# Designing a minibinder against a DUF3253 domain

The target was a DUF3253 domain-containing protein from Cyclobacteriaceae, and the sequence used may be a single domain of it. The binder was a 91-residue minibinder.

Target sequence: MSISIPSDHPHILADAIMEMCRVKKGESFCPSEVVKWIYPESWYHFMEEVTTEMMKLYQSGKIEVTQNHLPIPMEGIPKGEVRIKAKF

Starting binder: SKKLEKEAKSILKGSPNGEKALEALLKALKKAKTKEERKEAMKKFARKMFKLKDSPDADERPEYLRMMAVLDAMASYYGIDIFEVLKEVLQ

Predicted starting complex, target first:
Amino acid sequence: MSISIPSDHPHILADAIMEMCRVKKGESFCPSEVVKWIYPESWYHFMEEVTTEMMKLYQSGKIEVTQNHLPIPMEGIPKGEVRIKAKF
Amino acid sequence: SKKLEKEAKSILKGSPNGEKALEALLKALKKAKTKEERKEAMKKFARKMFKLKDSPDADERPEYLRMMAVLDAMASYYGIDIFEVLKEVLQ
């Protein structure tokens, strides 16, 4: 058994996104900062998961997600790097 | 195993409470002979982890997330349901 992305593990990355929102105090950050914060040597394996969790938080109204300073669509997977920030 | 231990140490590097808790966890897992003994070691680690979640010190709260990542990996490796561990220590 190896370290991987199991389907039934805790929502660590969703919680990490929300905690980074608190730490950044309204400043934006990208999803890669979140995964590097938790998994410094293997973060690239978690990019798909953090993006999925980001979209769930965005769709539920918990965070803002932008690309080129414009809100991204609520559906689909964004192409390219996006910015996350707390929704006040 | 050695790869799992290296990954766990990497995740918790620079997290002093997490590093201390990991040392204790690894020693207990090395001595454990049953699934129940391994689960008990993980519960002790989780209790330390949850103390950091509620810490008033903003430097300590992020350690909780890194410790959760380590706990998830360890539980998966040993075939232990992490949610059983968390349920018994959450309140």

The site on the target comprised helical residues I12, D15, A16, E19, V23, W37 and I38, flanked by loop residues S7 to P10 and Y39 to S42. The starting binder laid helix 4 across it, with helix 1 beside the target's Y39, E41 and S42, and helix 5 beside its D8 to P10.

All structures and binding outcomes here were computed, and none was measured in an experiment. Each variant was built on the baseline, the best design up to that point, and compared with it. Swaps always refer to binder residues.

## 1. D57->S / A69->S

The D57->S / A69->S variant's predicted engagement with the target faded. Binder loop position 57 had no stable contact in either form. On helix 4, A69 had rested against the target's Y39, whereas serine hydrogen-bonded to the backbone of W37 and I38, with the binder in a different pose. New hydrogen bonds thus did not guarantee a gain, and the starting design remained the baseline.

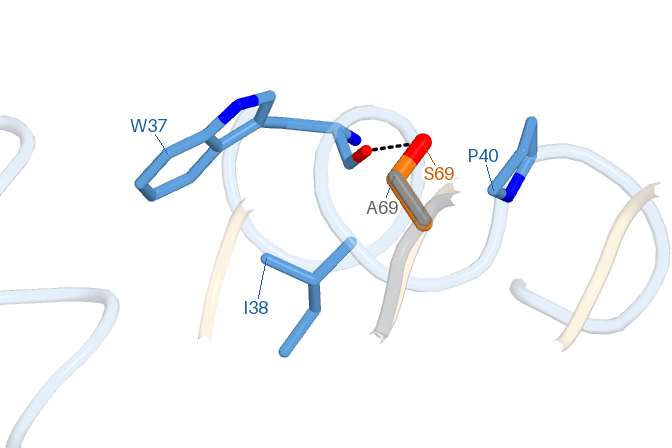
A69->S near target W37, I38 and P40, with the old binder laid onto the new pose, the old side chain gray, the new one orange and target residues blue. Only one of the repeated predictions is pictured each time, with dashes for its possible hydrogen bonds; the text follows the consensus of the predictions, so the two can differ.

## 2. L4->F / E7->K

With L4->F / E7->K, predicted binding went down. Neither residue at binder position 4 held a lasting contact. E7, on helix 1, had hydrogen-bonded to the target's S42 while lying near the like-charged E41. Lysine might have been expected to pair with E41, but it found no stable partner, and the pose changed. Both swaps were dropped.

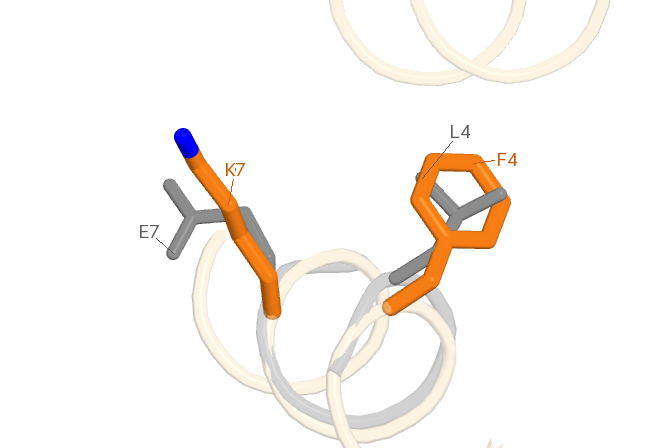
L4->F / E7->K, with the old binder laid onto the new pose and no target residue near enough to draw.

## 3. R66->K

The modelled interaction between the target and the R66->K variant benefited. On helix 4, arginine had hydrogen-bonded to the backbone of target W37 and leaned on I38. Lysine kept the bond and lay against W37 itself, as did binder L65, although binder D72 lost its packing on target H9. The slimmer side chain may have let the helix settle better around the tryptophan. K66 entered the baseline.

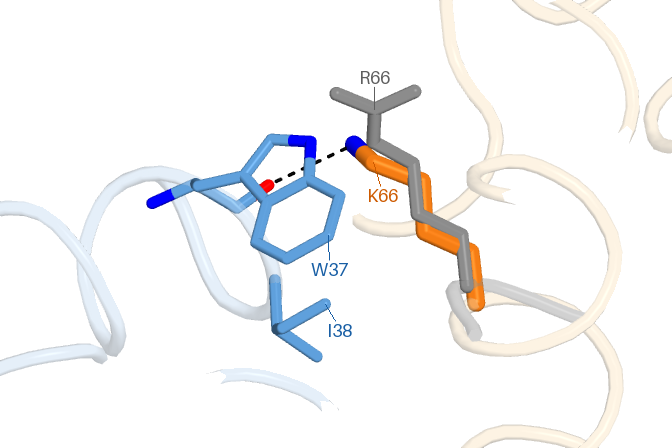
R66->K with target W37 and I38.

## 4. P62->Q

The binder bearing P62->Q was predicted to engage the target more tightly than the baseline did. Proline, early in helix 4, had touched target W37 but could not donate a hydrogen bond. Glutamine both touched W37 and bonded to it, which plausibly explained the gain. Binder R61 also came to lie against target E19, while binder K66 gave up its bond to the W37 backbone. Q62 was carried forward.

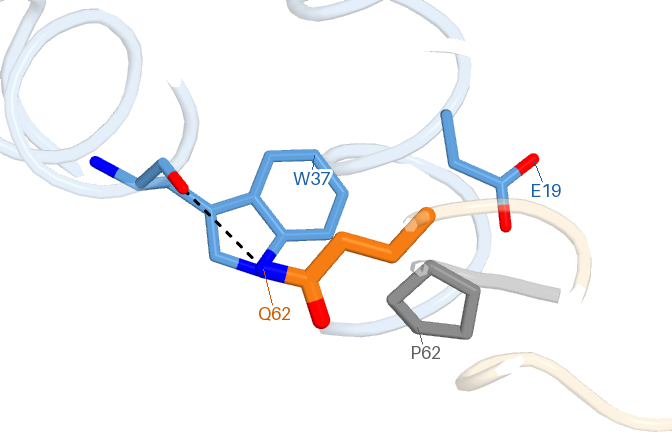
P62->Q with target E19 and W37.

## 5. R61->N

The R61->N variant's computed engagement weakened. On helix 4, R61 had both lain against target E19 and formed a salt bridge with it. The shorter, neutral asparagine still touched E19 but could not pair with its charge, the likely source of the loss. Arginine stayed.

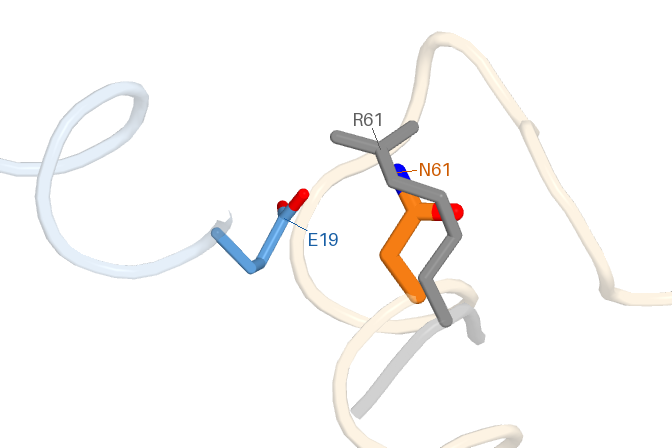
R61->N with target E19.

## 6. E7->M

With E7->M, predicted binding fell sharply. Methionine traded the glutamate's hydrogen bond to target S42 for nonpolar contact with Y39. Helix 4 also loosened, with binder M68 leaving target P10, and binder A69 and D72 leaving target I12. The polar contact on helix 1 may therefore have helped position the whole binder. E7 was retained.

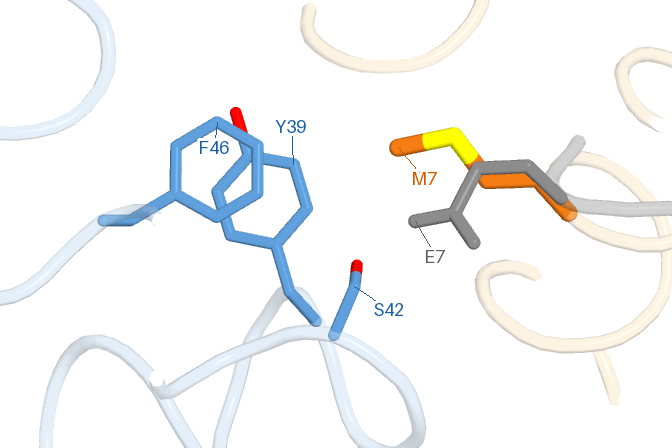
E7->M with target Y39, S42 and F46.

## 7. Q62->R / K66->Q

The modelled interaction improved with Q62->R / K66->Q. Arginine at 62 stayed against target W37 and hydrogen-bonded to its backbone. At 66, lysine had by now only been resting on target I38, and glutamine added hydrogen bonds to the backbone of both W37 and I38. Binder L65 moved from W37 to I38.

Exposed backbone groups at the end of a target helix are natural partners for such side chains, which may explain the gain. The contribution of each swap was not separated, and both entered the baseline.

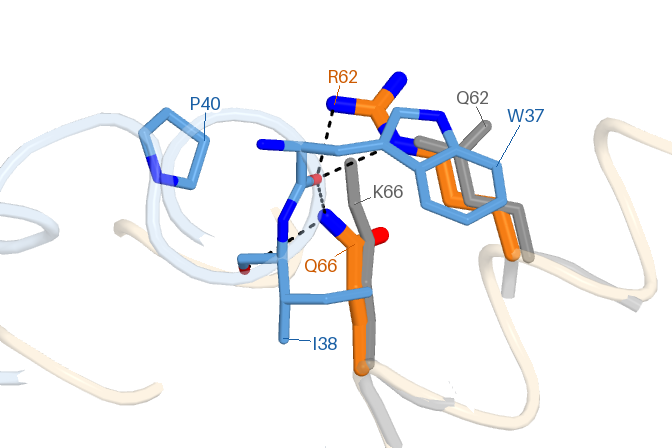
Q62->R / K66->Q with target W37, I38 and P40.

## 8. I82->R

The binder bearing I82->R was predicted to hold the target less tightly than the baseline did. I82, on helix 5, had sat against target P10, whereas arginine only grazed H9. Binder M68 and F83 lost touch with P10 as well. A long, charged side chain apparently disturbed the nonpolar cluster around the proline ring, and I82 stayed.

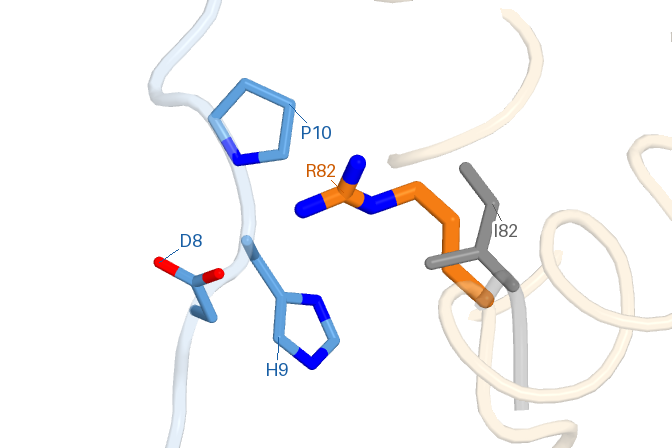
I82->R with target D8, H9 and P10.

## 9. R61->Y / F83->Y

The R61->Y / F83->Y variant's predicted engagement remained about steady. Tyrosine at 61 lay against target E19 without a salt bridge. On helix 5, tyrosine at 83 preserved the phenylalanine's contacts with target D8, H9 and P10 and added a hydrogen bond to the H9 backbone. The backbone of binder P56 also bonded to target R22. These gains may have offset the missing charge pair, but neither swap was adopted.

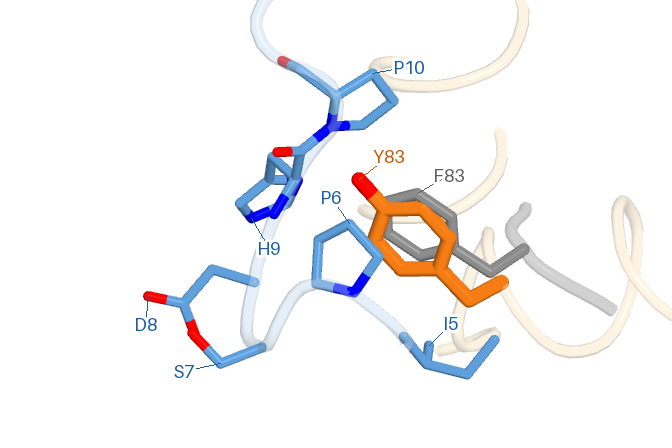
F83->Y with the target stretch from I5 to P10.

## 10. I11->V / R62->Y

With I11->V / R62->Y, predicted binding dropped steeply. On helix 1, the shorter valine lost the contact that I11 had made with target Y39. Tyrosine at 62 reproduced the arginine's contacts with target W37, but the pose shifted and binder Q66 lost its hold on W37 and I38. Either the smaller residue at 11 or the ring at 62 could have been responsible, and both were discarded.

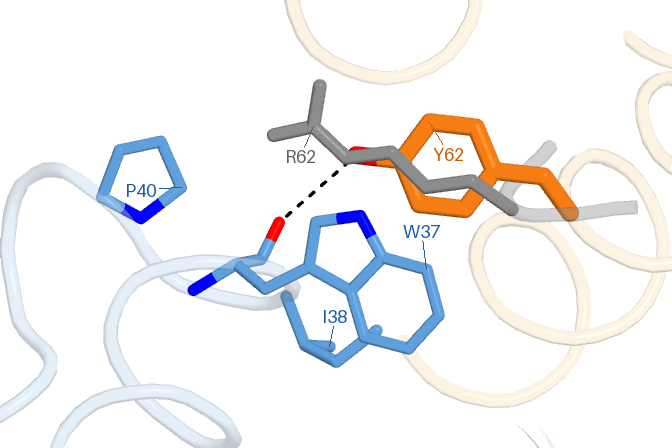
R62->Y with target W37, I38 and P40.

## 11. R61->H

The modelled interaction suffered with R61->H. Histidine, which is mostly uncharged at neutral pH, touched target E19 but formed no salt bridge, just as asparagine had. Both single swaps therefore suggested that the charge pair was useful, although variant 9 had done without it in the company of another swap. R61 stayed.

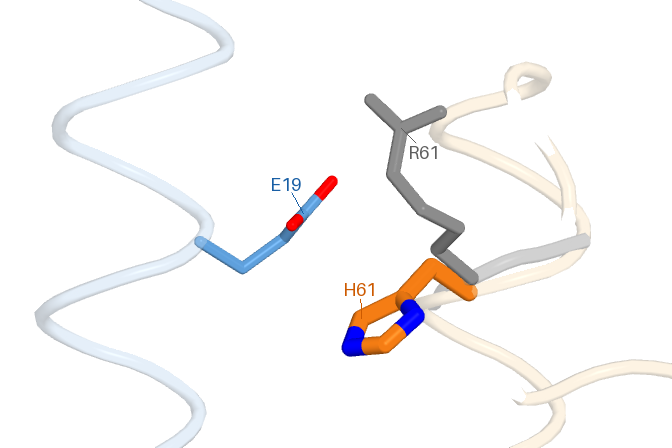
R61->H with target E19.

## 12. S10->Y

The binder bearing S10->Y was predicted to engage the target about as tightly as the baseline did. On helix 1, serine had hydrogen-bonded to target E41, and tyrosine lay against that residue instead. This edge of the interface seemed to accept either kind of contact. With no clear gain, S10 remained.

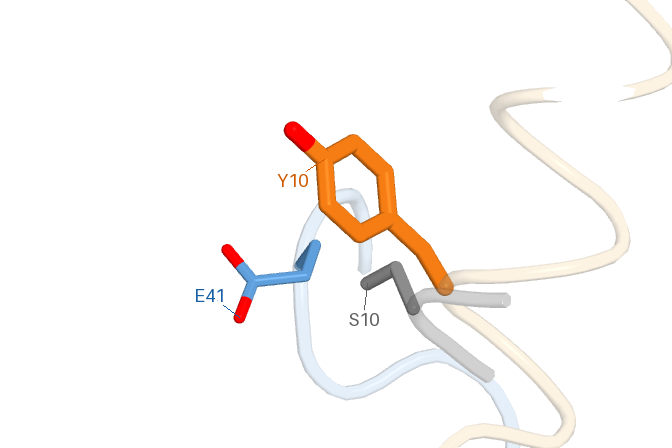
S10->Y with target E41.

## 13. A58->W / Q66->I

The A58->W / Q66->I variant's computed engagement declined steeply. On helix 4, A58 had only brushed target V23, whereas tryptophan spread over M20, V23 and W37. Isoleucine at 66, with no polar group in its side chain, lost the bonds to the target's W37 and I38 backbone and touched I12 instead. The pose shifted, and binder M68 left target P10 and I12. The added nonpolar contact evidently did not make up for these losses, and neither swap was kept.

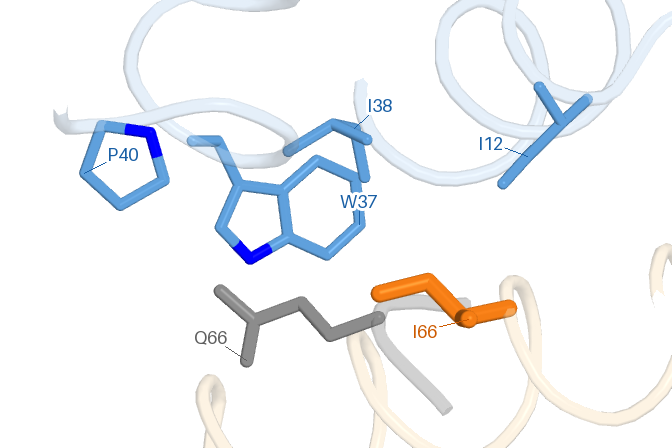
Q66->I with target I12, W37, I38 and P40.

## 14. A69->L / D72->Y

With A69->L / D72->Y, predicted binding went far down. Leucine at 69 met the target's I3 and I5 in place of Y39. Further along helix 4, D72 had hydrogen-bonded to target H9, while tyrosine lay against P6, H9 and I12 without that bond. The target's N-terminal tail gained contacts, but binder Q66, I82 and F83 each lost some of theirs. The larger side chains may have crowded the original fit, and both were dropped.

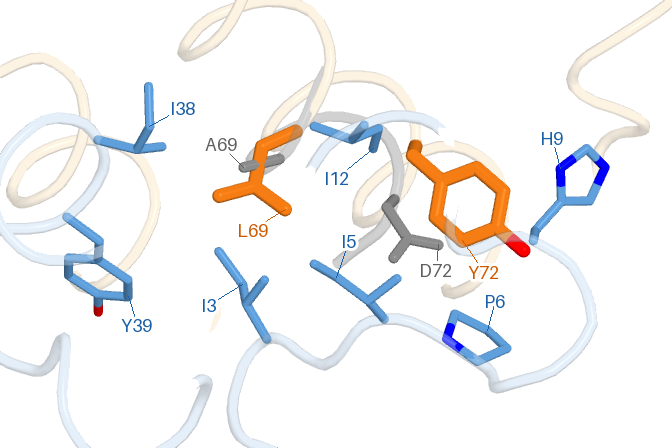
A69->L / D72->Y with target I3, I5, P6, H9, I12, I38 and Y39.

## 15. I11->K / A69->E

The modelled interaction suffered badly with I11->K / A69->E. Binder I11 and A69 had both rested on target Y39. With charged residues in their place, the binder could not be placed reliably, so no new contacts could be read. Burying charges beside the aromatic ring was probably costly, though neither swap was tested alone. The baseline was unchanged.

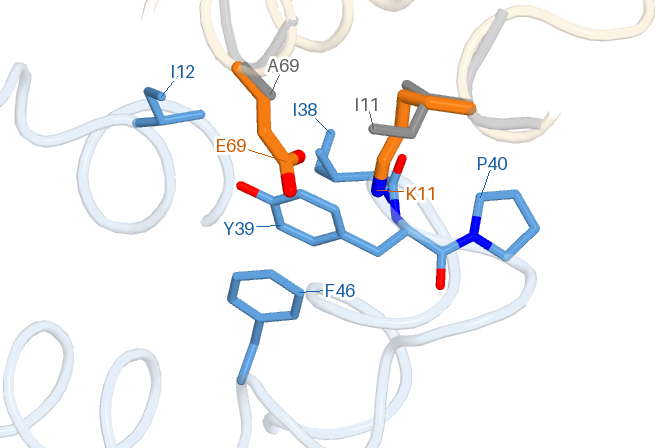
I11->K / A69->E, laid onto the earlier design's pose, with target I12, I38, Y39, P40 and F46.

## 16. D72->H

The binder bearing D72->H was predicted to engage the target less tightly than the baseline did. Aspartate had hydrogen-bonded to target H9 and nestled against H9 and P10. Histidine touched I12 instead, and binder M68 lost contact with P10. This single swap suggested that the short carboxylate suited H9 better than a ring did. D72 stayed.

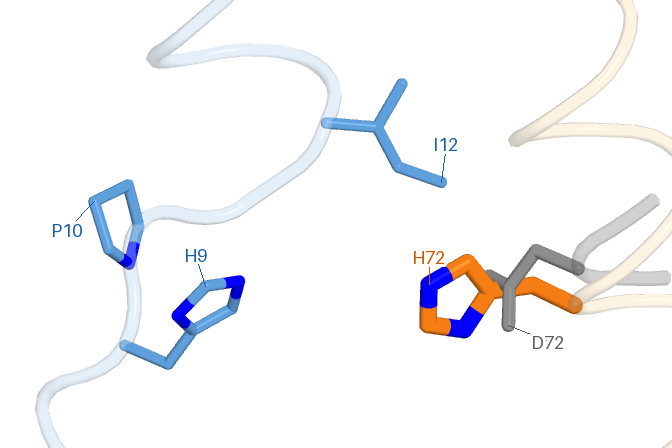
D72->H with target H9, P10 and I12.

## 17. D72->E / F83->L

The D72->E / F83->L variant's predicted engagement faded. Glutamate kept the charge at 72 but lost the bond to target H9 and only skimmed I12, which hinted that length mattered there. Leucine at 83 held none of the aromatic ring's contacts with target D8, H9 and P10. Either loss could have accounted for the outcome, and neither swap was adopted.

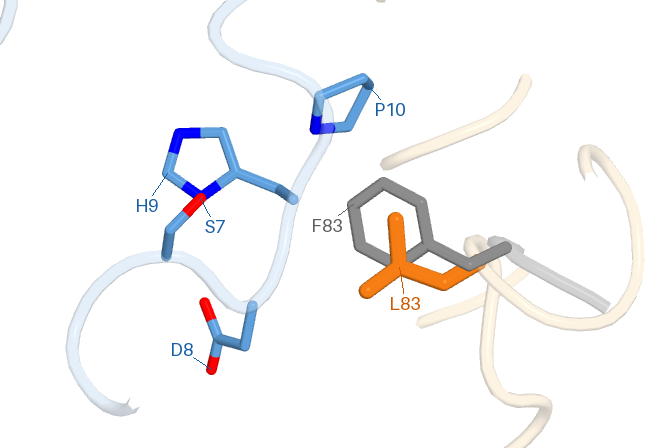
F83->L with target S7, D8, H9 and P10.

## 18. Q66->Y

With Q66->Y, predicted binding fell heavily. Glutamine had bonded to the backbone of target W37 and I38, and tyrosine left the binder without a trustworthy pose. Arginine, lysine and glutamine, all flexible hydrogen-bond donors, had been accommodated here, so the rigid ring probably did not fit. Q66 was retained.

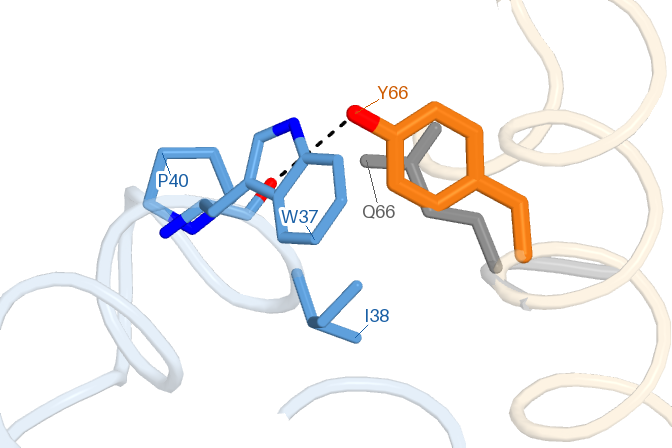
Q66->Y with target W37, I38 and P40.

## What the target wants from a binder

The best design was variant 7, which differed from the start by P62->R / R66->Q. Its predicted binding was far better than that of the starting design, and its interface was modelled with confidence.

Final binder: SKKLEKEAKSILKGSPNGEKALEALLKALKKAKTKEERKEAMKKFARKMFKLKDSPDADERREYLQMMAVLDAMASYYGIDIFEVLKEVLQ

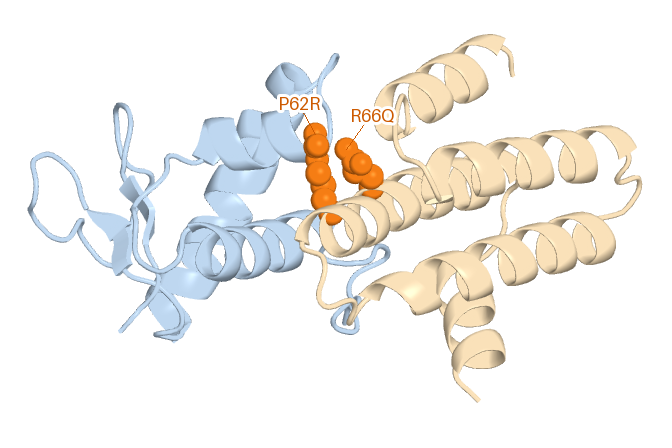
The whole final complex, with the target pale blue, the binder pale orange and side chains that differ from the start as orange spheres.

At the center of the site, the predictions favored flexible hydrogen-bond donors facing the backbone of target W37 and I38, best supplied by binder R62 and Q66 together. Beside them, binder R61 paired with target E19. Binder L65, which was never varied, covered target D15, A16, E19 and I38.

At the target's D8 to P10 loop, the predictions favored a short aspartate at binder position 72 for H9, nonpolar I82 beside M68 for P10, and apparently an aromatic ring at 83. At the other loop, they favored binder E7 for target S42, while position 10 accepted serine or tyrosine. Binder I11 and A69 suited target Y39, although both were changed only in paired swaps.

The predictions argued against tyrosine at binder position 66, methionine at 7, arginine at 82, longer or bulkier residues at 72, asparagine or histidine at 61, and charges at 11 and 69 together. They also disfavored new contacts that came at the price of a displaced binder, since every variant that moved the pose fared worse.